A loop lysine, met by three acidic antibody side chains at once, is the landmark of this site on a bacterial polymerase nucleotidyl transferase domain-containing protein. All the structures and binding outcomes here are computed, not measured.

The target: MPILTEEQVLSFIKTHKDDFHERYGVHRIGLFGSFARKEQTEASDVDIAIEMEPEKKNIHNFLAFKRHLEKELGRKVDLGIEGALKLEARKFIEKEIVYV

The starting antibody Fv: VH: EVQLVQSGAEVKKPGASVKVSCKASGYNFTLFWMHWVRQAPGQGLEWIGGIDPYDGETKYRRKFQGRVTMTADTSTSTVYMELSSLRSEDTAVYYCTRDIALLPGAGYDYWGQGTLVTVSS VL: DVQVTQSPSSLSASVGDRVTITCRSSQSVEDSDGGNYLSWYLHKPGKAPQLLIYGADILDSGVPDRFSGSGSGTDFTLTISSLQPEDFATYYCLQTGDDSDTFGQGTKVEIK

Antibody residues carry H: or L: for the heavy or light chain, and target residues have no prefix. Numbering is sequential along each chain.

That lysine, Lys86, forms salt bridges with H:Asp52, H:Asp55 and H:Glu57. CDR-H3 lies against the strand from Asp78 to Gly80, while the light chain covers the helix bearing Ile59, Leu63 and Arg67. Each trial modifies the working design, the best so far.

Relative to the starting design, H:Phe32Tyr is predicted to bind far worse. The CDR-H1 phenylalanine rests against Asp78, whereas the tyrosine variant cannot be placed reliably. Only a hydroxyl is added, so perhaps there is no room for it beside the strand.

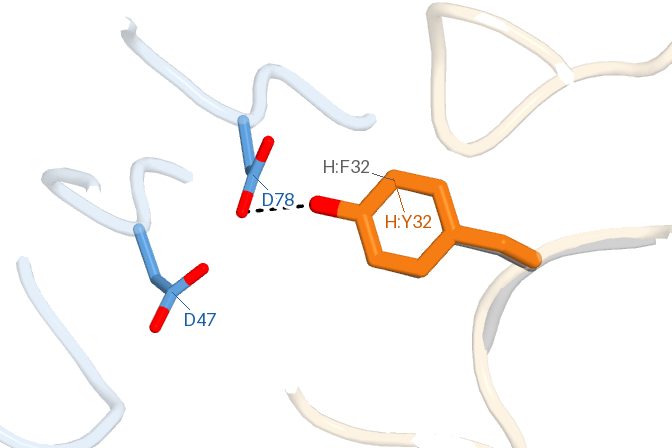
H:Phe32Tyr near Asp47 and Asp78, with the old side chain gray, the new one orange and target residues blue. Throughout, dashed lines are the polar contacts of just the one model drawn; the description keeps to bonds found in a majority of the models.

For H:Asn28Tyr + L:Asp33Tyr, the prediction is far better binding. In CDR-H1, the asparagine only grazes Phe92; the tyrosine lies against Phe32, Gly33 and Phe92 and hydrogen-bonds to Arg37 and Glu96. A ring tipped with a hydroxyl suits such an aromatic patch with charged neighbours. In CDR-L1, old and new residues both touch Asn58 and bond to it through their backbone. The contacts point to the heavy-chain swap, though this trial cannot separate the two. Both enter the working design.

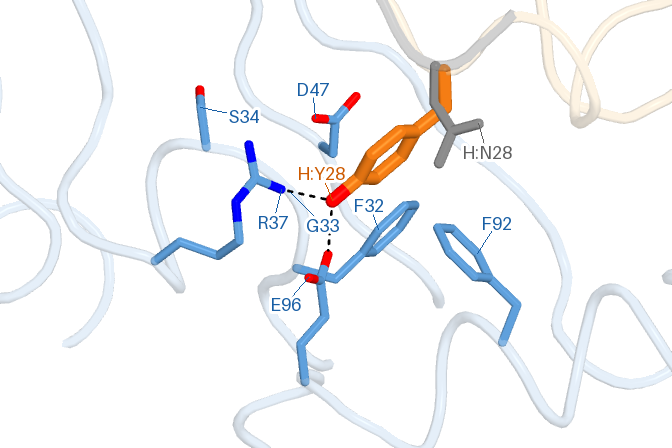
H:Asn28Tyr among Phe32, Gly33, Arg37, Phe92 and Glu96.

The L:Tyr54Arg variant is expected to bind the target far worse. This framework tyrosine leans on Leu63, and with arginine no dependable complex emerges. Trading a ring for a positive charge near Lys66 and Arg67 plausibly costs packing and adds repulsion.

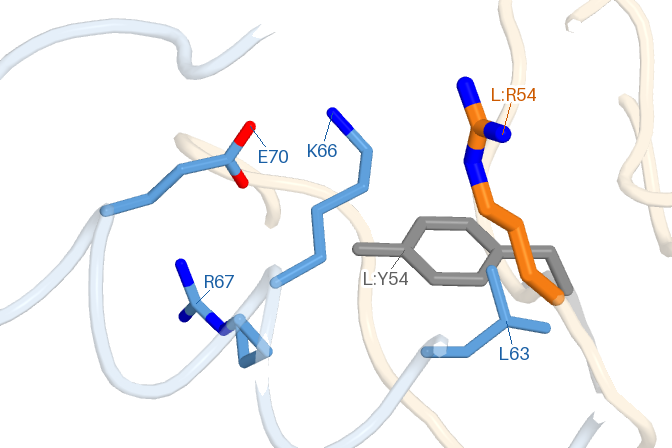
L:Tyr54Arg beside Leu63, Lys66, Arg67 and Glu70.

If H:Arg98Leu is applied, predicted binding drops sharply. The arginine, at the base of CDR-H3, makes a salt bridge to Asp78. Leucine cannot answer that charge, which may be why the variant's position on the target is uncertain.

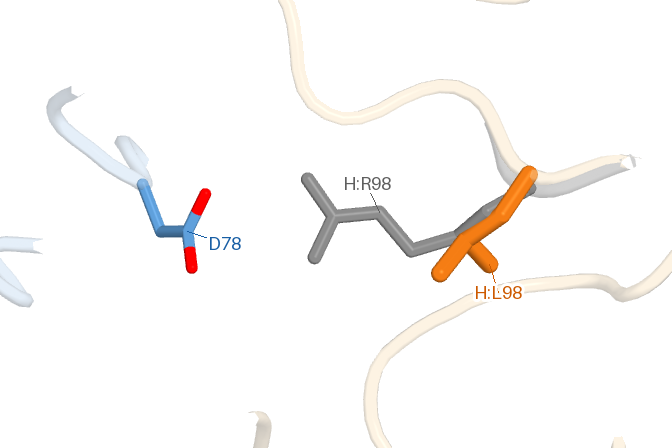
H:Arg98Leu overlaid on the earlier design's pose, with Asp78.

Computed affinity following L:Leu59Tyr is about unchanged, and the leucine stays. Either residue at this CDR-L2 position hydrogen-bonds to Arg67 through its own backbone, so the side chain seems to matter little.

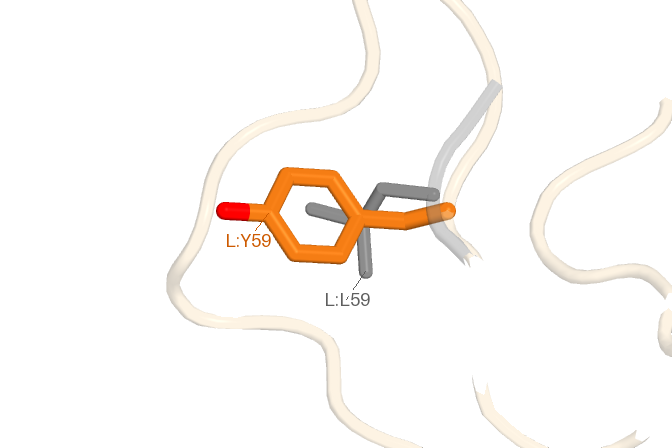
L:Leu59Tyr, with no target residue near enough to draw.

Relative to the working design, H:Ile100Trp + L:Asp60Gln is predicted to bind far worse. Beforehand, the CDR-H3 isoleucine touches Lys66, and the CDR-L2 aspartate pairs with Lys76 while sitting near the like-charged Glu70. Afterwards the model is too uncertain to read. Tryptophan may be too bulky, or losing the salt bridge may outweigh any relief of repulsion.

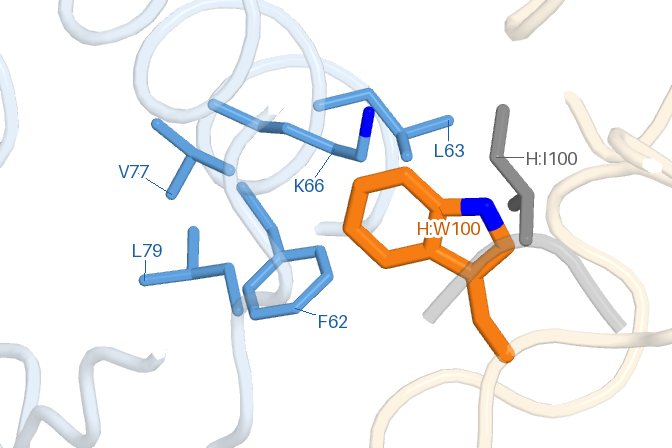
H:Ile100Trp overlaid on the earlier design's pose, near Phe62, Leu63, Lys66 and Leu79.

For L:Gly35His + L:Ile58Leu, the computed call is far worse. The CDR-L1 glycine skims Asn58, Ile59 and His60, and the CDR-L2 isoleucine nestles against His60, Leu63, Ala64 and Arg67. The variant has no trustworthy placement. Histidine could crowd the helix, or leucine's different branching could spoil the fit.

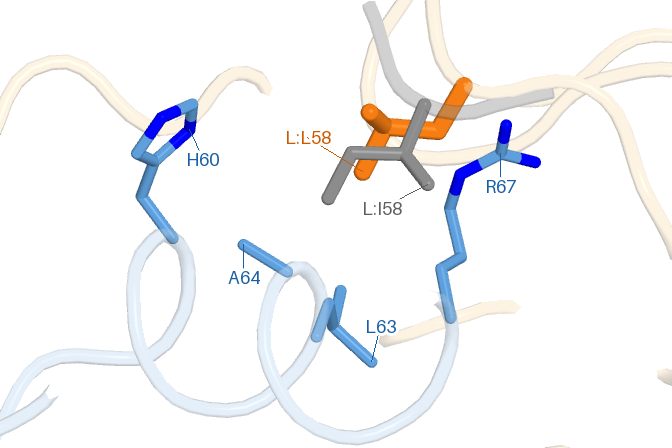
L:Ile58Leu against His60, Leu63, Ala64 and Arg67.

The L:Tyr37Leu variant is modelled as binding worse. Both side chains reach Ile59 from CDR-L1, but H:Ala106 loses its contact with Leu63. The ring may therefore also help hold CDR-H3 against the helix.

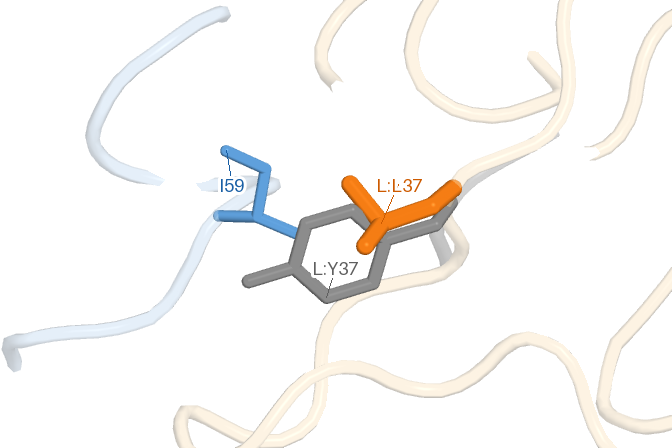
L:Tyr37Leu next to Ile59.

With H:Arg98Tyr applied, expected binding falls steeply. Tyrosine cannot reproduce the salt bridge to Asp78, and no convincing arrangement results. Since both an aliphatic and a polar aromatic replacement fare badly, the positive charge is probably what counts.

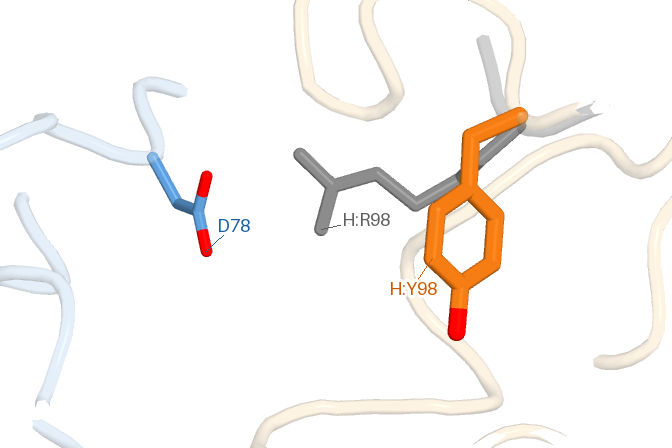
H:Arg98Tyr overlaid on the earlier design's pose, with Asp78.

Predicted affinity following H:Leu102Met turns out higher. This CDR-H3 residue keeps its contacts with Asp78, Leu79 and Gly80 and its main-chain hydrogen bond to Leu79, while exchanging Leu85 for Phe32. An unbranched, flexible methionine may reach that ring more easily. Elsewhere, H:Tyr110 gains a hydrogen bond to Asp45 and H:Leu31 lets go of Ile93. The swap is carried forward.

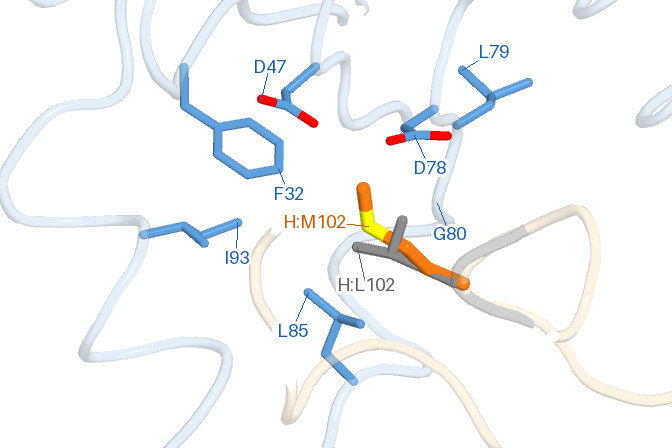
H:Leu102Met with Phe32, Asp78, Leu79, Gly80 and Leu85.

Against the updated working design, H:Leu31Tyr + L:Ser61Glu is predicted to bind far worse. The CDR-H1 tyrosine retains leucine's contacts with Phe32 and Ala89, adding Ile93 and a hydrogen bond to the Ala89 backbone. In CDR-L2, glutamate settles against Arg67, where serine only brushes Arg67 and Glu70. These contacts do not explain the loss, and neither swap can be singled out.

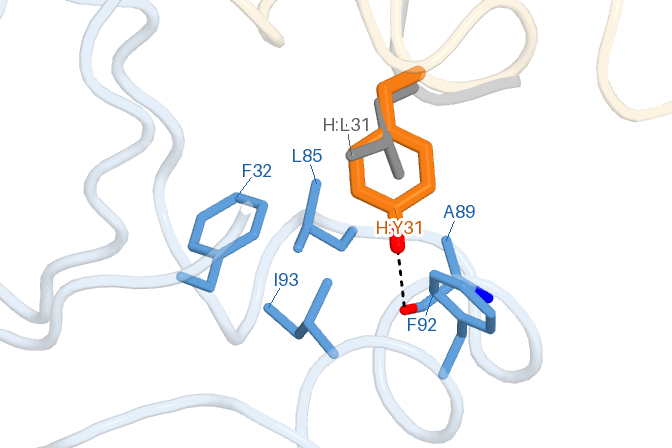
H:Leu31Tyr near Phe32, Ala89, Phe92 and Ile93.

For H:Asp55Asn, the prediction is weaker binding. The CDR-H2 aspartate lies against Lys86 in a salt bridge; neutral asparagine hardly reaches it, and the H:Glu57 bridge goes too. New contacts from H:Met102 to Leu85 and H:Leu103 to Ile81 apparently cannot make up for the disrupted acidic cluster.

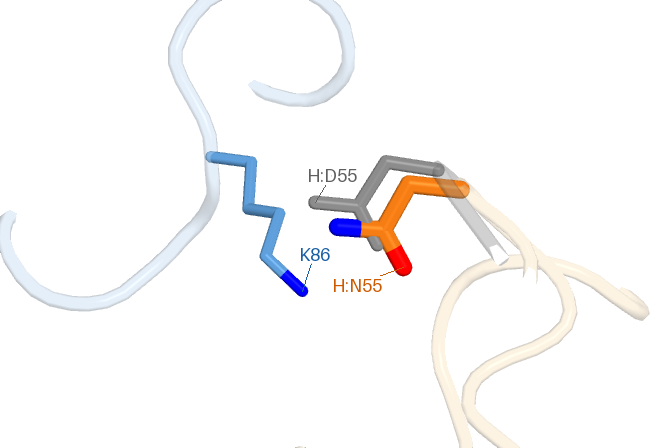
H:Asp55Asn beside Lys86.

The H:Ala101Val variant is expected to bind about equally well. Alanine at this CDR-H3 position touches Phe62, and valine adds Leu63, Lys66 and Leu79. The broader contact brings no evident benefit, so the working design keeps alanine.

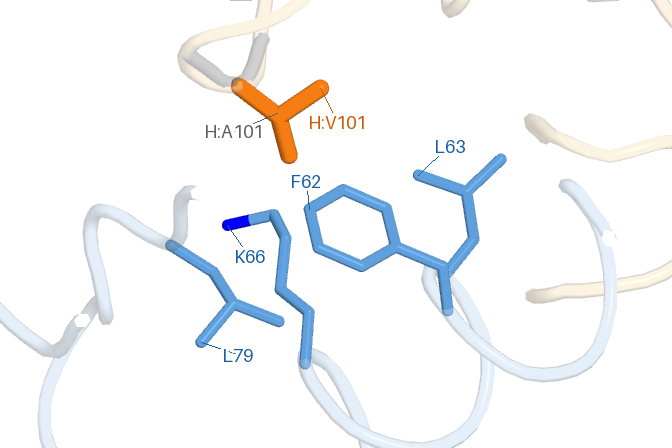
H:Ala101Val among Phe62, Leu63, Lys66 and Leu79.

If H:Glu57Asp + H:Ala101Met is applied, modelled binding goes down. The shorter CDR-H2 acid gives up its salt bridge to Lys86. Methionine reaches Ile59 as well as Phe62, but CDR-H3 loses the H:Met102 backbone bond to Leu79, the H:Leu103 contact with Phe62 and the H:Tyr110 bond to Asp45. Reduced reach, a displaced loop or both could be responsible.

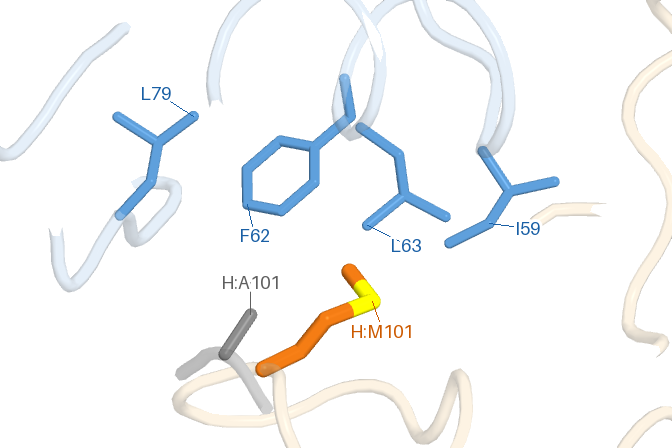
H:Ala101Met with Ile59, Phe62, Leu63 and Leu79.

Computed affinity following H:Tyr54Gln comes out higher. The CDR-H2 tyrosine touches Lys86 and Glu88 and hydrogen-bonds to the Glu88 backbone. Glutamine stays against Lys86 and bonds to the Ala89 backbone instead, suggesting that a slender, flexible amide fits this end of the helix better. It joins the working design.

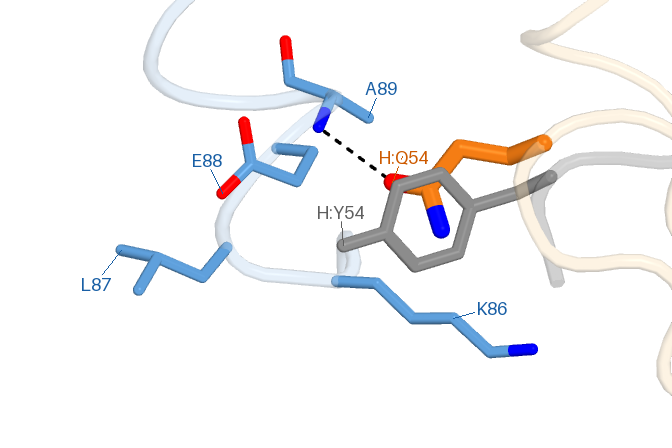
H:Tyr54Gln alongside Lys86, Leu87, Glu88 and Ala89.

Relative to that design, H:Tyr28Pro is predicted to bind worse. Proline touches only Asp47, surrendering Phe32, Gly33, Phe92 and the hydrogen bonds to Arg37 and Glu96. This supports a contribution from the tyrosine itself, although proline may also reshape the loop.

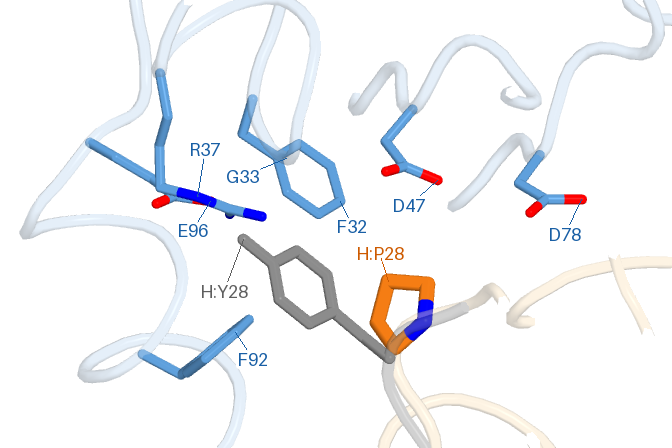
H:Tyr28Pro with Phe32, Gly33, Arg37, Asp47, Phe92 and Glu96.

For L:Ile58Tyr, the computed call is worse. Tyrosine keeps Leu63 and Ala64 and hydrogen-bonds to both backbone and side chain of His60, but loses Arg67. The bonds from L:Tyr33 to Asn58 and L:Asp57 to His60 disappear, as does the H:Ala106 contact with Leu63. Meanwhile H:Asp109 and H:Tyr110 meet Lys76, the former in a salt bridge. The larger ring seems to shift the antibody's seat on the helix.

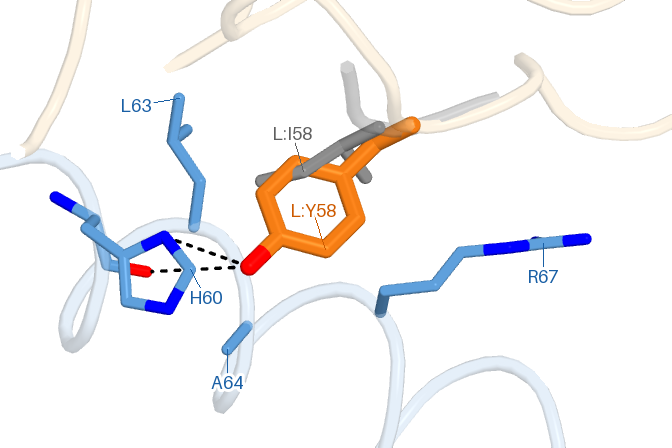
L:Ile58Tyr against His60, Leu63, Ala64 and Arg67.

The best design of the series carries H:Asn28Tyr + H:Tyr54Gln + H:Leu102Met + L:Asp33Tyr. Its interface is confidently modelled, and it is predicted to bind far better than the start.

Its sequence: VH: EVQLVQSGAEVKKPGASVKVSCKASGYYFTLFWMHWVRQAPGQGLEWIGGIDPQDGETKYRRKFQGRVTMTADTSTSTVYMELSSLRSEDTAVYYCTRDIAMLPGAGYDYWGQGTLVTVSS VL: DVQVTQSPSSLSASVGDRVTITCRSSQSVEDSYGGNYLSWYLHKPGKAPQLLIYGADILDSGVPDRFSGSGSGTDFTLTISSLQPEDFATYYCLQTGDDSDTFGQGTKVEIK

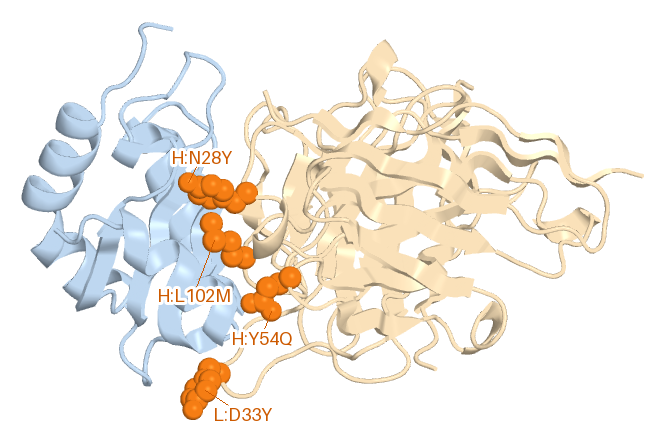
The final complex, target pale blue and binder pale orange, with side chains that differ from the start as orange spheres.

For this target, the predictions favor matched charges at two places: H:Arg98 opposite Asp78, and H:Asp52, H:Asp55 and H:Glu57 around Lys86, with glutamine beside them at H:54. They favor tyrosine at H:28 for the Phe32 and Phe92 patch, plain phenylalanine at H:32, and flexible methionine at H:102 with its backbone bonded to Leu79. Along the helix they prefer aromatic rings at L:37 and L:54 and isoleucine at L:58, while L:59 tolerates tyrosine and H:101 valine.

They argue against neutralizing H:Arg98 or H:Asp55, putting a positive charge at L:54, or placing a large ring at L:58. Extra bulk at H:31, H:100 and L:35, or methionine at H:101, is also suspect, though that evidence comes only from paired swaps.